# Fitting an antibody to a YgiT-type zinc finger protein

How can one binder cover oily side chains, pair with an exposed strand and suit both acidic and basic neighbours? This site on a bacterial YgiT-type zinc finger domain-containing protein presents all of these side by side.

Target: MNPDFCEYCNAPLNGSEKLVTVYRRRKGQHFIFEHVPARVCPRCGERYFSAKVVREMDRLMRKRKTRASIVPVPVIALKPAV

Starting antibody Fv: VH: QVQLQESGPGLVKPSETLSLTCTVSGGSISISRLRIGWIRQPPGKGLEWIGSIFYTGNANYNPSLKSRVTISVDTSKNQFSLKMNSMTAADTAVYYCARIRSILFGGYRVPHSYIFDYWGQGTLVTVSS VL: QSALTQPPSVSGAPGQRVAISCTGSSANIGEDTMVHWYQQLPRTAPKLLIYGDDQRPSGVPDRFSGSQSGTSASLVITGLQPEDEADYFCQSWDSSTREIVFGTGTKVTVL

The two are predicted to dock like this:
């Protein structure tokens, strides 16, 4: 894996990889992605996905037959009707 | 709200050096950690990236122009600058400065996915005797 | 110096669909790069229209859509409107030369 440098502070990102959970919304549907590889700058905390990772998540959101766990999630509006 | 405005001479003689300034208002270059690009467009033609610079002074250049281009930043004046040596008629163009961002996906930046999400109005530079 | 190839012009009547291709190489349109699109109305600066292959910034109508496949990208305008008459440019990053690269541009004419 080729190491990258942080865009803000130029610190090397090698060894800064971790797995994260990501929320996305597409066409009114909610998606939670788990175990997404990311890089986090050890100096300034700026967070990165590779383009390949972004495309994989986008591809999975478009597929009708993606294997997924279904979890009920409360949706709470902060401006309730009187 | 950051705004960008190009300024400089509208007319440059052949072989002379172009100097342009991109003045930033509505925000600080250093506090906002700005990155900008210089892009030019000959009349009736397409867009050409000249180079980019980060608020730290780190610059990248179009390889075909690199030998005669210098891009710089002065955070105390809140300005970016472009110098281009040895101007010819082929360098006649509208010159833009534009803000560069890495795109965001789920709150994370995507490296090398750079967009120009805000453009100055542009300034026409004509190279003529 | 690489450039992304676009047709010089396309045209359509109001309400029709037009598509603009953007063709590159594996170094500038592929797995590690994303394609962005700009609209340039006459005598104005370009404006970001589509980013990350298919994402619309706030304020861009949903009749504009983008896609990327292989070494090509496409911008589609459905329900063509007179105000869509403009120049359209694709843009990416070339991993081999480490430069930002624009497409050659496409003039959209509304008949």
């Amino acid at each position: 894996m080729n190491p990258d440098f942080c865009e803000y502070c130029n610190a090397p990102l090698n060894g800064s990889e971790k797995l994260v959970t990501v929320y996305r919304r597409r066409k009114g549907q909610h998606f939670i992605f788990e175990h997404v590889p990311a890089r986090v700058c050890p100096r300034c905390g700026e967070r990165y996905f590779s383009a390949k990772v972004v495309r994989e998540m986008d591809r999975l959101m478009r597929k009708r037959k993606t294997r997924a766990s279904i979890v009920p999630v409360p949706v709470i509006a902060l401006k309730p009707a009187v | 709200q950051v705004q960008l405005q190009e300024s400089g001479p509208g007319l440059v003689k052949p072989s002379e050096t172009l100097s342009l300034t991109c003045t930033v208002s509505g925000g600080s270059i250093s506090i906002s950690r700005l990155r900008i690009g210089w892009i030019r467009q000959p009349p009736g033609k397409g867009l050409e990236w000249i180079g980019s610079i980060f608020y730290t002074g780190n610059a990248n250049y179009n390889p075909s122009l690199k030998s005669r281009v210098t891009i710089s930043v002065d955070t105390s004046k809140n300005q970016f600058s472009l110098k281009m040596n040895s101007m010819t008629a082929a360098d006649t163009a509208v010159y833009y400065c534009a803000r560069i961002r890495s795109i965001l996906f789920g709150g994370y930046r995507v490296p090398h996915s750079y967009i120009f999400d805000y453009w100055g109005q542009g300034t026409l530079v004509t190279v003529s005797s | 110096q690489s450039a992304l190839t676009q047709p010089p012009s396309v045209s359509g009547a109001p309400g029709q669909r037009v598509a603009i291709s953007c063709t590159g190489s594996s170094a500038n349109i592929g797995e590690d790069t994303m394609v962005h699109w700009y609209q340039q109305l006459p005598r104005t600066a370009p404006k970001l229209l589509i980013y990350g292959d298919d994402q619309r910034p706030s304020g861009v109508p949903d009749r504009f859509s983008g896609s990327q496949s292989g070494t090509s990208a496409s911008l589609v305008i459905t329900g063509l409107q007179p105000e869509d008459e403009a120049d359209y440019f694709c843009q990416s990053w070339d991993s081999s030369t480490r430069e930002i690269v624009f497409g050659t541009g496409t003039k959209v004419t509304v008949l």

Every structure and effect described here comes from computer prediction, not measurement. H: and L: mark the binder's heavy and light chains, and unprefixed residues belong to the target. Numbering is sequential along each chain and follows no antibody scheme. Each candidate is made from, and compared with, the best design so far, called the working design.

## CDR-H3 along the target's strand and helix

Problem: Would the H:F105Q variant bind more weakly than the starting design, or more strongly?

Solution: More weakly, the prediction says. In CDR-H3, H:F105 rests against R24, F49, V54 and M57, a largely hydrophobic patch. With glutamine, the binder cannot be placed reliably. A polar amide probably makes a poor substitute for the ring.

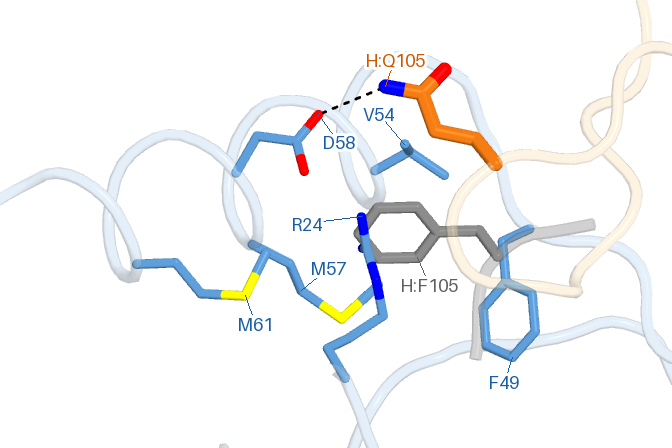
H:F105Q near R24, F49, V54 and M57, with the old side chain gray, the new one orange and target residues blue. These views use one predicted model apiece and draw its polar contacts as dashes; the text goes by what most predictions agree on, which may be fewer bonds.

Problem: Would ordering H:R109K give me a better binder than I have now?

Solution: Yes, a far better one is predicted, and it becomes the working design. Like arginine, lysine forms a salt bridge with E46, lies against Y48 and pairs its backbone with R47 and F49. Elsewhere, H:F105 reaches M61, H:V110 reaches V54, and E7 trades a hydrogen bond from H:S102 for a salt bridge with H:R35. The slimmer side chain may let the loop settle more closely.

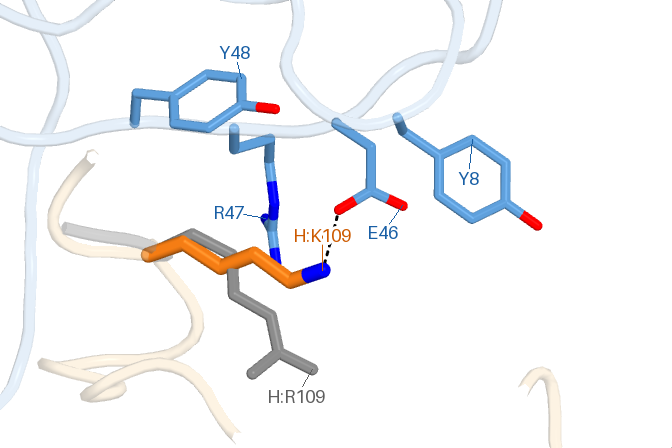
H:R109K beside Y8, E46, R47 and Y48.

Problem: Briefly, what do H:K109R, H:H112G and L:W93R together do to binding?

Solution: They are predicted to impair it. Arginine adds contacts with E7 and Y8, but the recently gained packing on M61 and V54 disappears. H:G112 loses the histidine's backbone hydrogen bond to E7, while L:93 in CDR-L3 has no stable contact in either form. Extra contacts at one residue need not improve the whole interface.

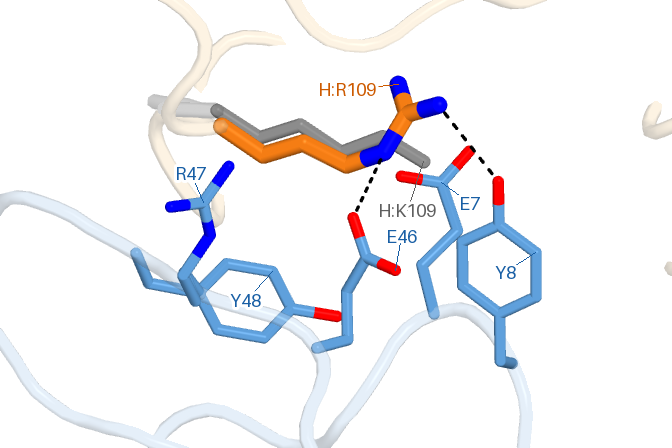
H:K109R among E7, Y8, E46 and Y48.

## The target loop around E7 and Y8

Problem: Is the effect of H:Y55E on affinity positive, negative or null?

Solution: Positive, as modelled, and the swap joins the working design. The CDR-H2 tyrosine makes no lasting contact, whereas glutamate hydrogen-bonds to Y8 and leans against it. Neighbouring H:T56 also meets Y8, although the H:R35 salt bridge to E7 goes. A carboxylate is a good partner for a tyrosine hydroxyl, which may explain the gain.

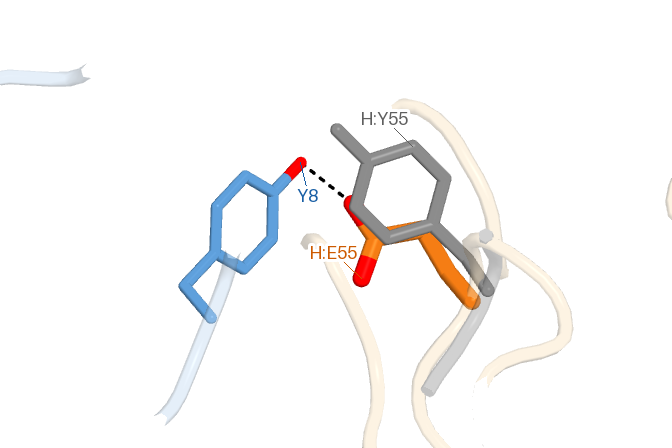
H:Y55E next to Y8.

Problem: Could H:R35L, H:H112I and H:Y114K give the binder a tighter hold?

Solution: No, a much looser hold is expected. H:R35 in CDR-H1 only grazes E7, and leucine gives up that touch. In CDR-H3, the H:112 swap exchanges packing and a backbone hydrogen bond at E7 for contact with M1. H:K114 turns a marginal E7 contact into a salt bridge, which apparently cannot compensate. No single swap can be blamed.

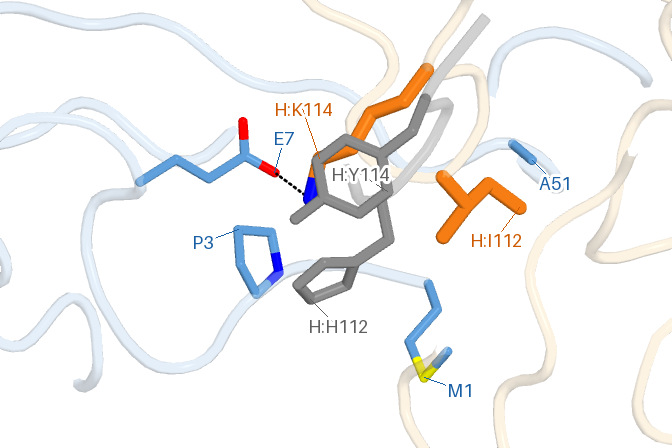
H:H112I and H:Y114K with M1, P3, E7 and A51.

## The central strand and its hydrophobic flanks

Problem: Would the H:K109Q variant bind more weakly than the working design, or more strongly?

Solution: Probably neither; the predictions are roughly equal, and lysine stays. Glutamine replaces the E46 salt bridge with a hydrogen bond, keeping the backbone pairing and the contact with Y48. Positive charge therefore seems dispensable here, provided a slender polar side chain reaches E46.

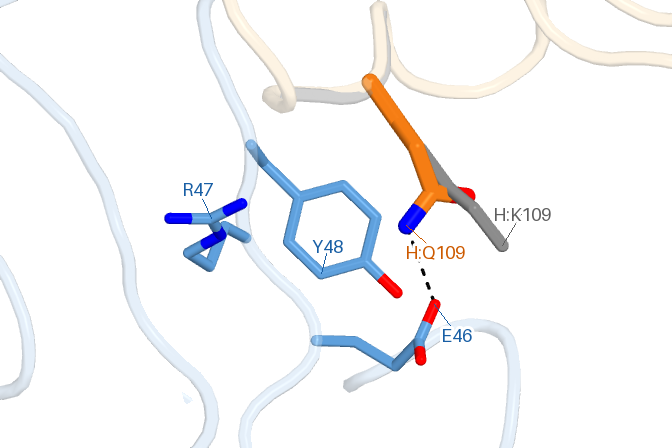
H:K109Q alongside E46, R47 and Y48.

Problem: Would ordering H:F105Y get me a better binder?

Solution: No, a worse one is predicted. Tyrosine keeps most of the phenylalanine's partners and hydrogen-bonds to D58, but loses M61. H:V110 also parts from V54, and L:M34 from R55. Accommodating the hydroxyl may shift the binder against the helix.

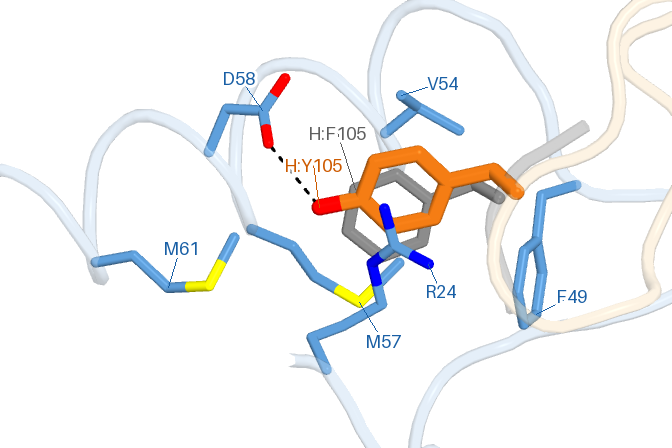
H:F105Y amid F49, V54, M57, D58 and M61.

Problem: In short, how does H:F105L affect binding?

Solution: It greatly impairs predicted binding. Phenylalanine spans R24, F49, V54, M57 and M61, while the leucine candidate yields no trustworthy arrangement to inspect. Hydrophobicity alone appears insufficient: the patch probably needs the reach and flat face of a ring.

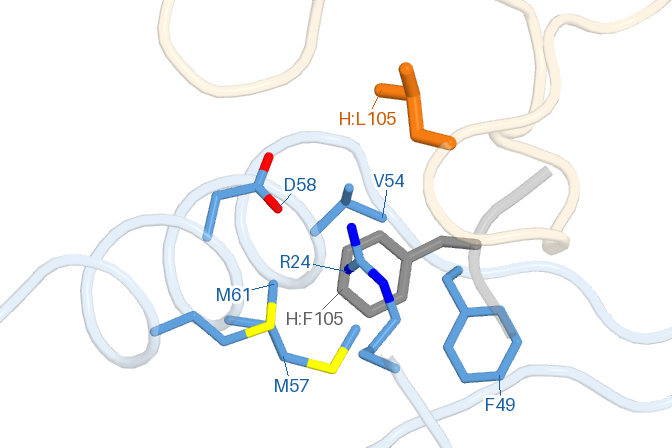
H:F105L with R24, F49, V54, M57 and M61.

Problem: Is H:Y108P positive, negative or neutral for affinity?

Solution: Strongly negative in the prediction. H:Y108 covers V20, A38, R47, Y48 and F49. Proline instead sits against R24, F49, V54 and M57, and both H:E55 and H:T56 lose Y8. Removing the aromatic ring while constraining the backbone plausibly displaces CDR-H3.

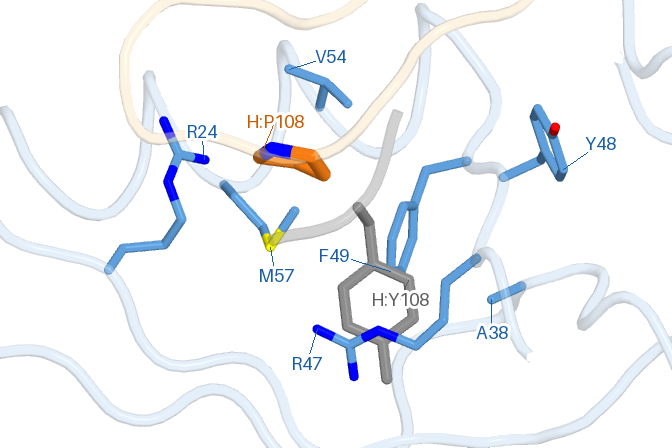
H:Y108P with R24, A38, R47, F49, V54 and M57.

Problem: Could H:G106Q, H:Y108H and H:K109S tighten the binder's grip?

Solution: No, the computed grip is far looser. H:Q106 settles on Y23, which glycine only brushes. H:H108 hydrogen-bonds to R47 but abandons V20, A38 and Y48, and H:S109 retains only the backbone pairing. H:F105 also loses R24 and F49. The combined loss of packing is a likely cause.

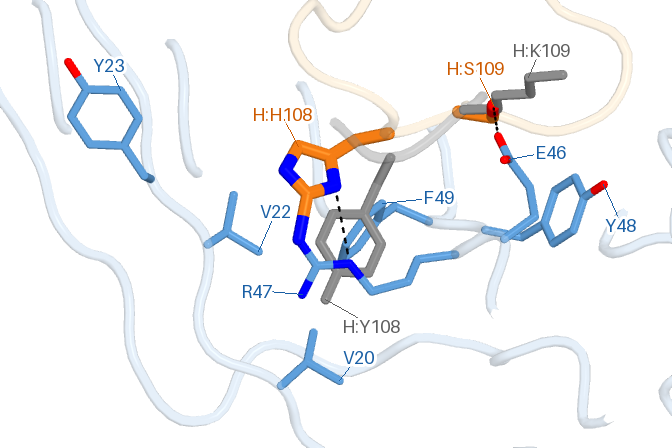
H:Y108H and H:K109S near V20, E46, R47, Y48 and F49.

## E46 and its neighbours

Problem: Would the H:R33G variant bind the target more weakly or more strongly?

Solution: More weakly, going by the prediction. From CDR-H1, H:R33 lies against Y8, hydrogen-bonds to it and forms a salt bridge with E46. Glycine does none of this, suggesting that the arginine usefully links the target's loop and strand.

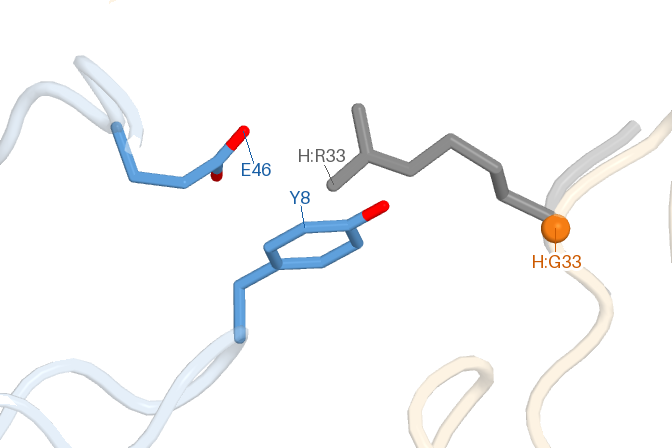
H:R33G beside Y8 and E46.

Problem: Would a candidate with H:Y108F, H:K109N and H:Y114K be a better binder to order?

Solution: No, it is predicted to be far worse. H:F108 keeps the tyrosine's partners, H:N109 keeps the backbone pairing while trading the E46 salt bridge for a hydrogen bond, and H:K114 gains a salt bridge to E7. H:V110 loses V54 and L:M34 loses R55, but these modest changes do not explain so large a drop.

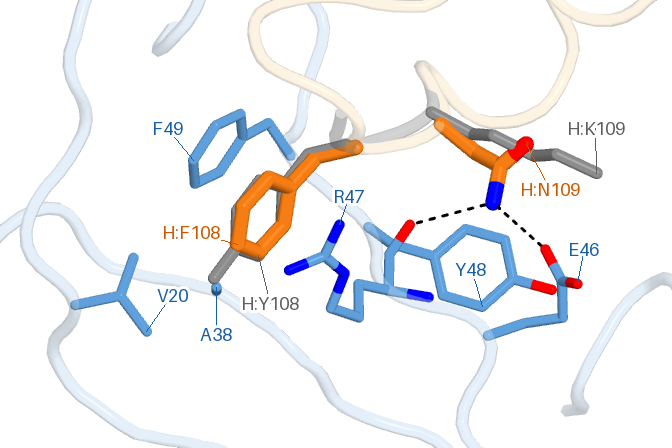
H:Y108F and H:K109N with V20, A38 and E46 through F49.

Problem: Briefly, what does H:Y108D mean for binding?

Solution: A severe predicted loss. Tyrosine lies across the surface around V20, A38 and F49, whereas with aspartate the binder's placement is uncertain. A short, charged side chain probably covers little of this surface and is costly to strip of water.

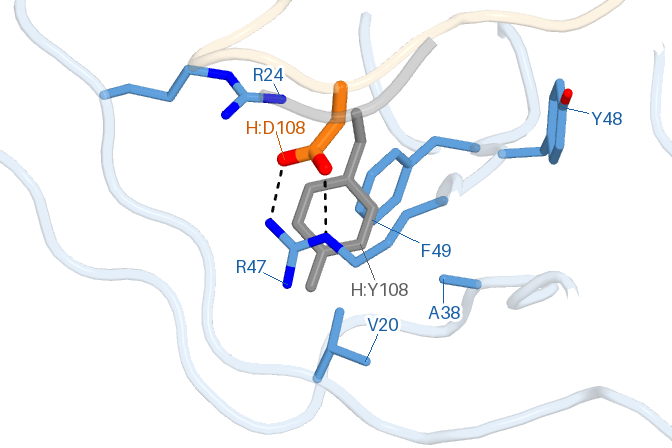
H:Y108D near V20, A38, R47, Y48 and F49.

## The acidic loop and the charged helix

Problem: Is the joint effect of H:F54I, H:P111R and L:Q55K on affinity positive, negative or null?

Solution: Positive, by prediction, and all three enter the working design. H:P111 touches P3 and Y48. Arginine there forms salt bridges with D4 and E7, hydrogen-bonds to the F5 backbone, lies along Y48 and S50, and pairs its own backbone with F49. In CDR-H2, H:I54 keeps Y8 but releases E7. In CDR-L2, where glutamine just skims R62, L:K55 pairs with D58, though close to the like charge of R62. Better charge matching may explain the gain, but no swap is tested alone.

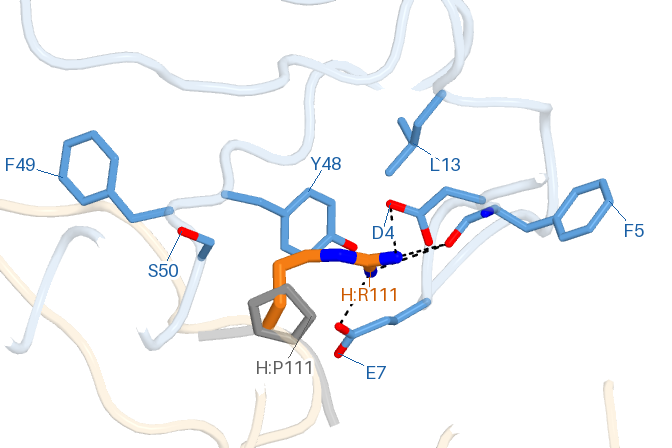
H:P111R among D4, F5, E7, Y48, F49 and S50.

Problem: Could H:V110Y, H:R111Y and L:M34L give a firmer hold on the target?

Solution: No, the modelled hold is much looser. H:Y110 adds S50 to the valine's contacts with A51 and V54, but H:Y111 forfeits the salt bridges to D4 and E7. In CDR-L1, L:L34 keeps A51 and loses V54 and R55. H:F105 also leaves F49, and H:G107 loses its hydrogen bond to R47. Lost charge pairing and crowding by the new rings may both contribute.

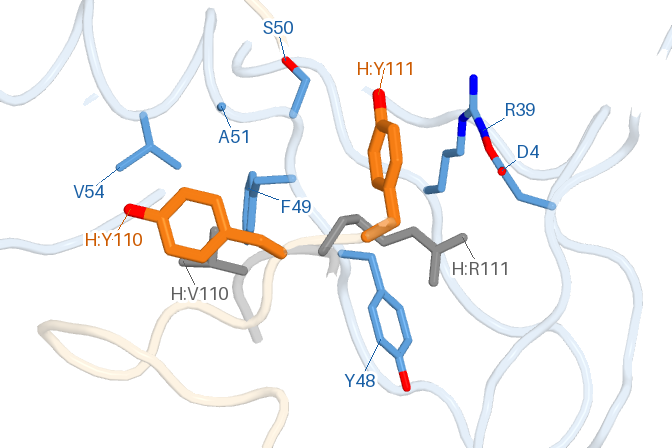
H:R111Y and H:V110Y with D4, R39, Y48, S50, A51 and V54.

Problem: Would a variant with H:F105H, H:K109N and L:D53R bind more weakly or more strongly?

Solution: Far more weakly, according to the prediction. H:H105 makes no lasting contact with the hydrophobic patch, and H:Y108 slips off V20 and A38. H:N109 again offers E46 a hydrogen bond in place of a salt bridge. In CDR-L2, L:D53R replaces a salt bridge to R55 with a like charge resting against it. Poorer packing and repulsion are both plausible causes.

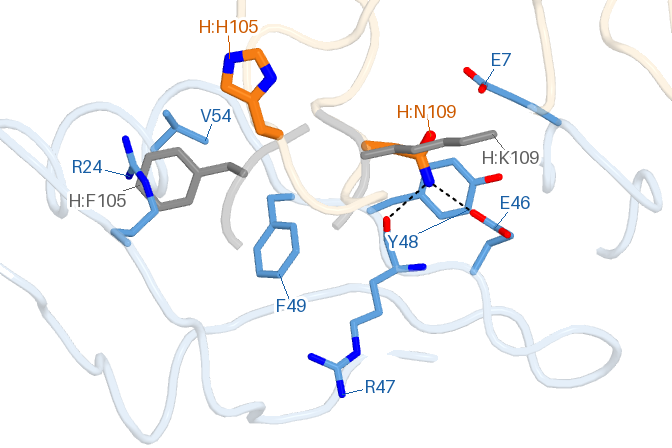
H:K109N and H:F105H with R24, E46, R47, F49 and V54.

## The whole interface

The best design overall carries H:R109K, H:Y55E, H:F54I, H:P111R and L:Q55K. It is predicted to bind far better than the start, and its interface is modelled with confidence.

Final design: VH: QVQLQESGPGLVKPSETLSLTCTVSGGSISISRLRIGWIRQPPGKGLEWIGSIIETGNANYNPSLKSRVTISVDTSKNQFSLKMNSMTAADTAVYYCARIRSILFGGYKVRHSYIFDYWGQGTLVTVSS VL: QSALTQPPSVSGAPGQRVAISCTGSSANIGEDTMVHWYQQLPRTAPKLLIYGDDKRPSGVPDRFSGSQSGTSASLVITGLQPEDEADYFCQSWDSSTREIVFGTGTKVTVL

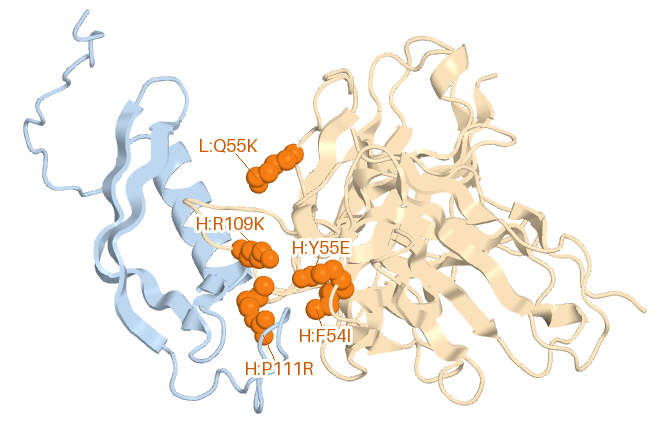
The final complex, with the target pale blue, the binder pale orange and side chains that differ from the start as orange spheres.

What does this target want from a binder? The predictions favor a CDR-H3 that pairs its backbone with R47 and F49 and lays aromatic rings on the adjoining surfaces, with phenylalanine at H:105 and tyrosine at H:108. At H:109, they prefer lysine to arginine, and glutamine serves about as well as lysine.

Around this core, they favor arginine at H:33 for Y8 and E46, and glutamate at H:55 for Y8. Arginine at H:111 facing D4 and E7, aspartate at L:53 facing R55, and lysine at L:55 facing D58 also look suitable, though that evidence comes only from combined swaps.

The predictions argue against glutamine, leucine or even tyrosine at H:105, proline or aspartate at H:108, and removing the side chain at H:33. A new hydrogen bond or salt bridge appears to be a poor trade when the central packing loosens with it.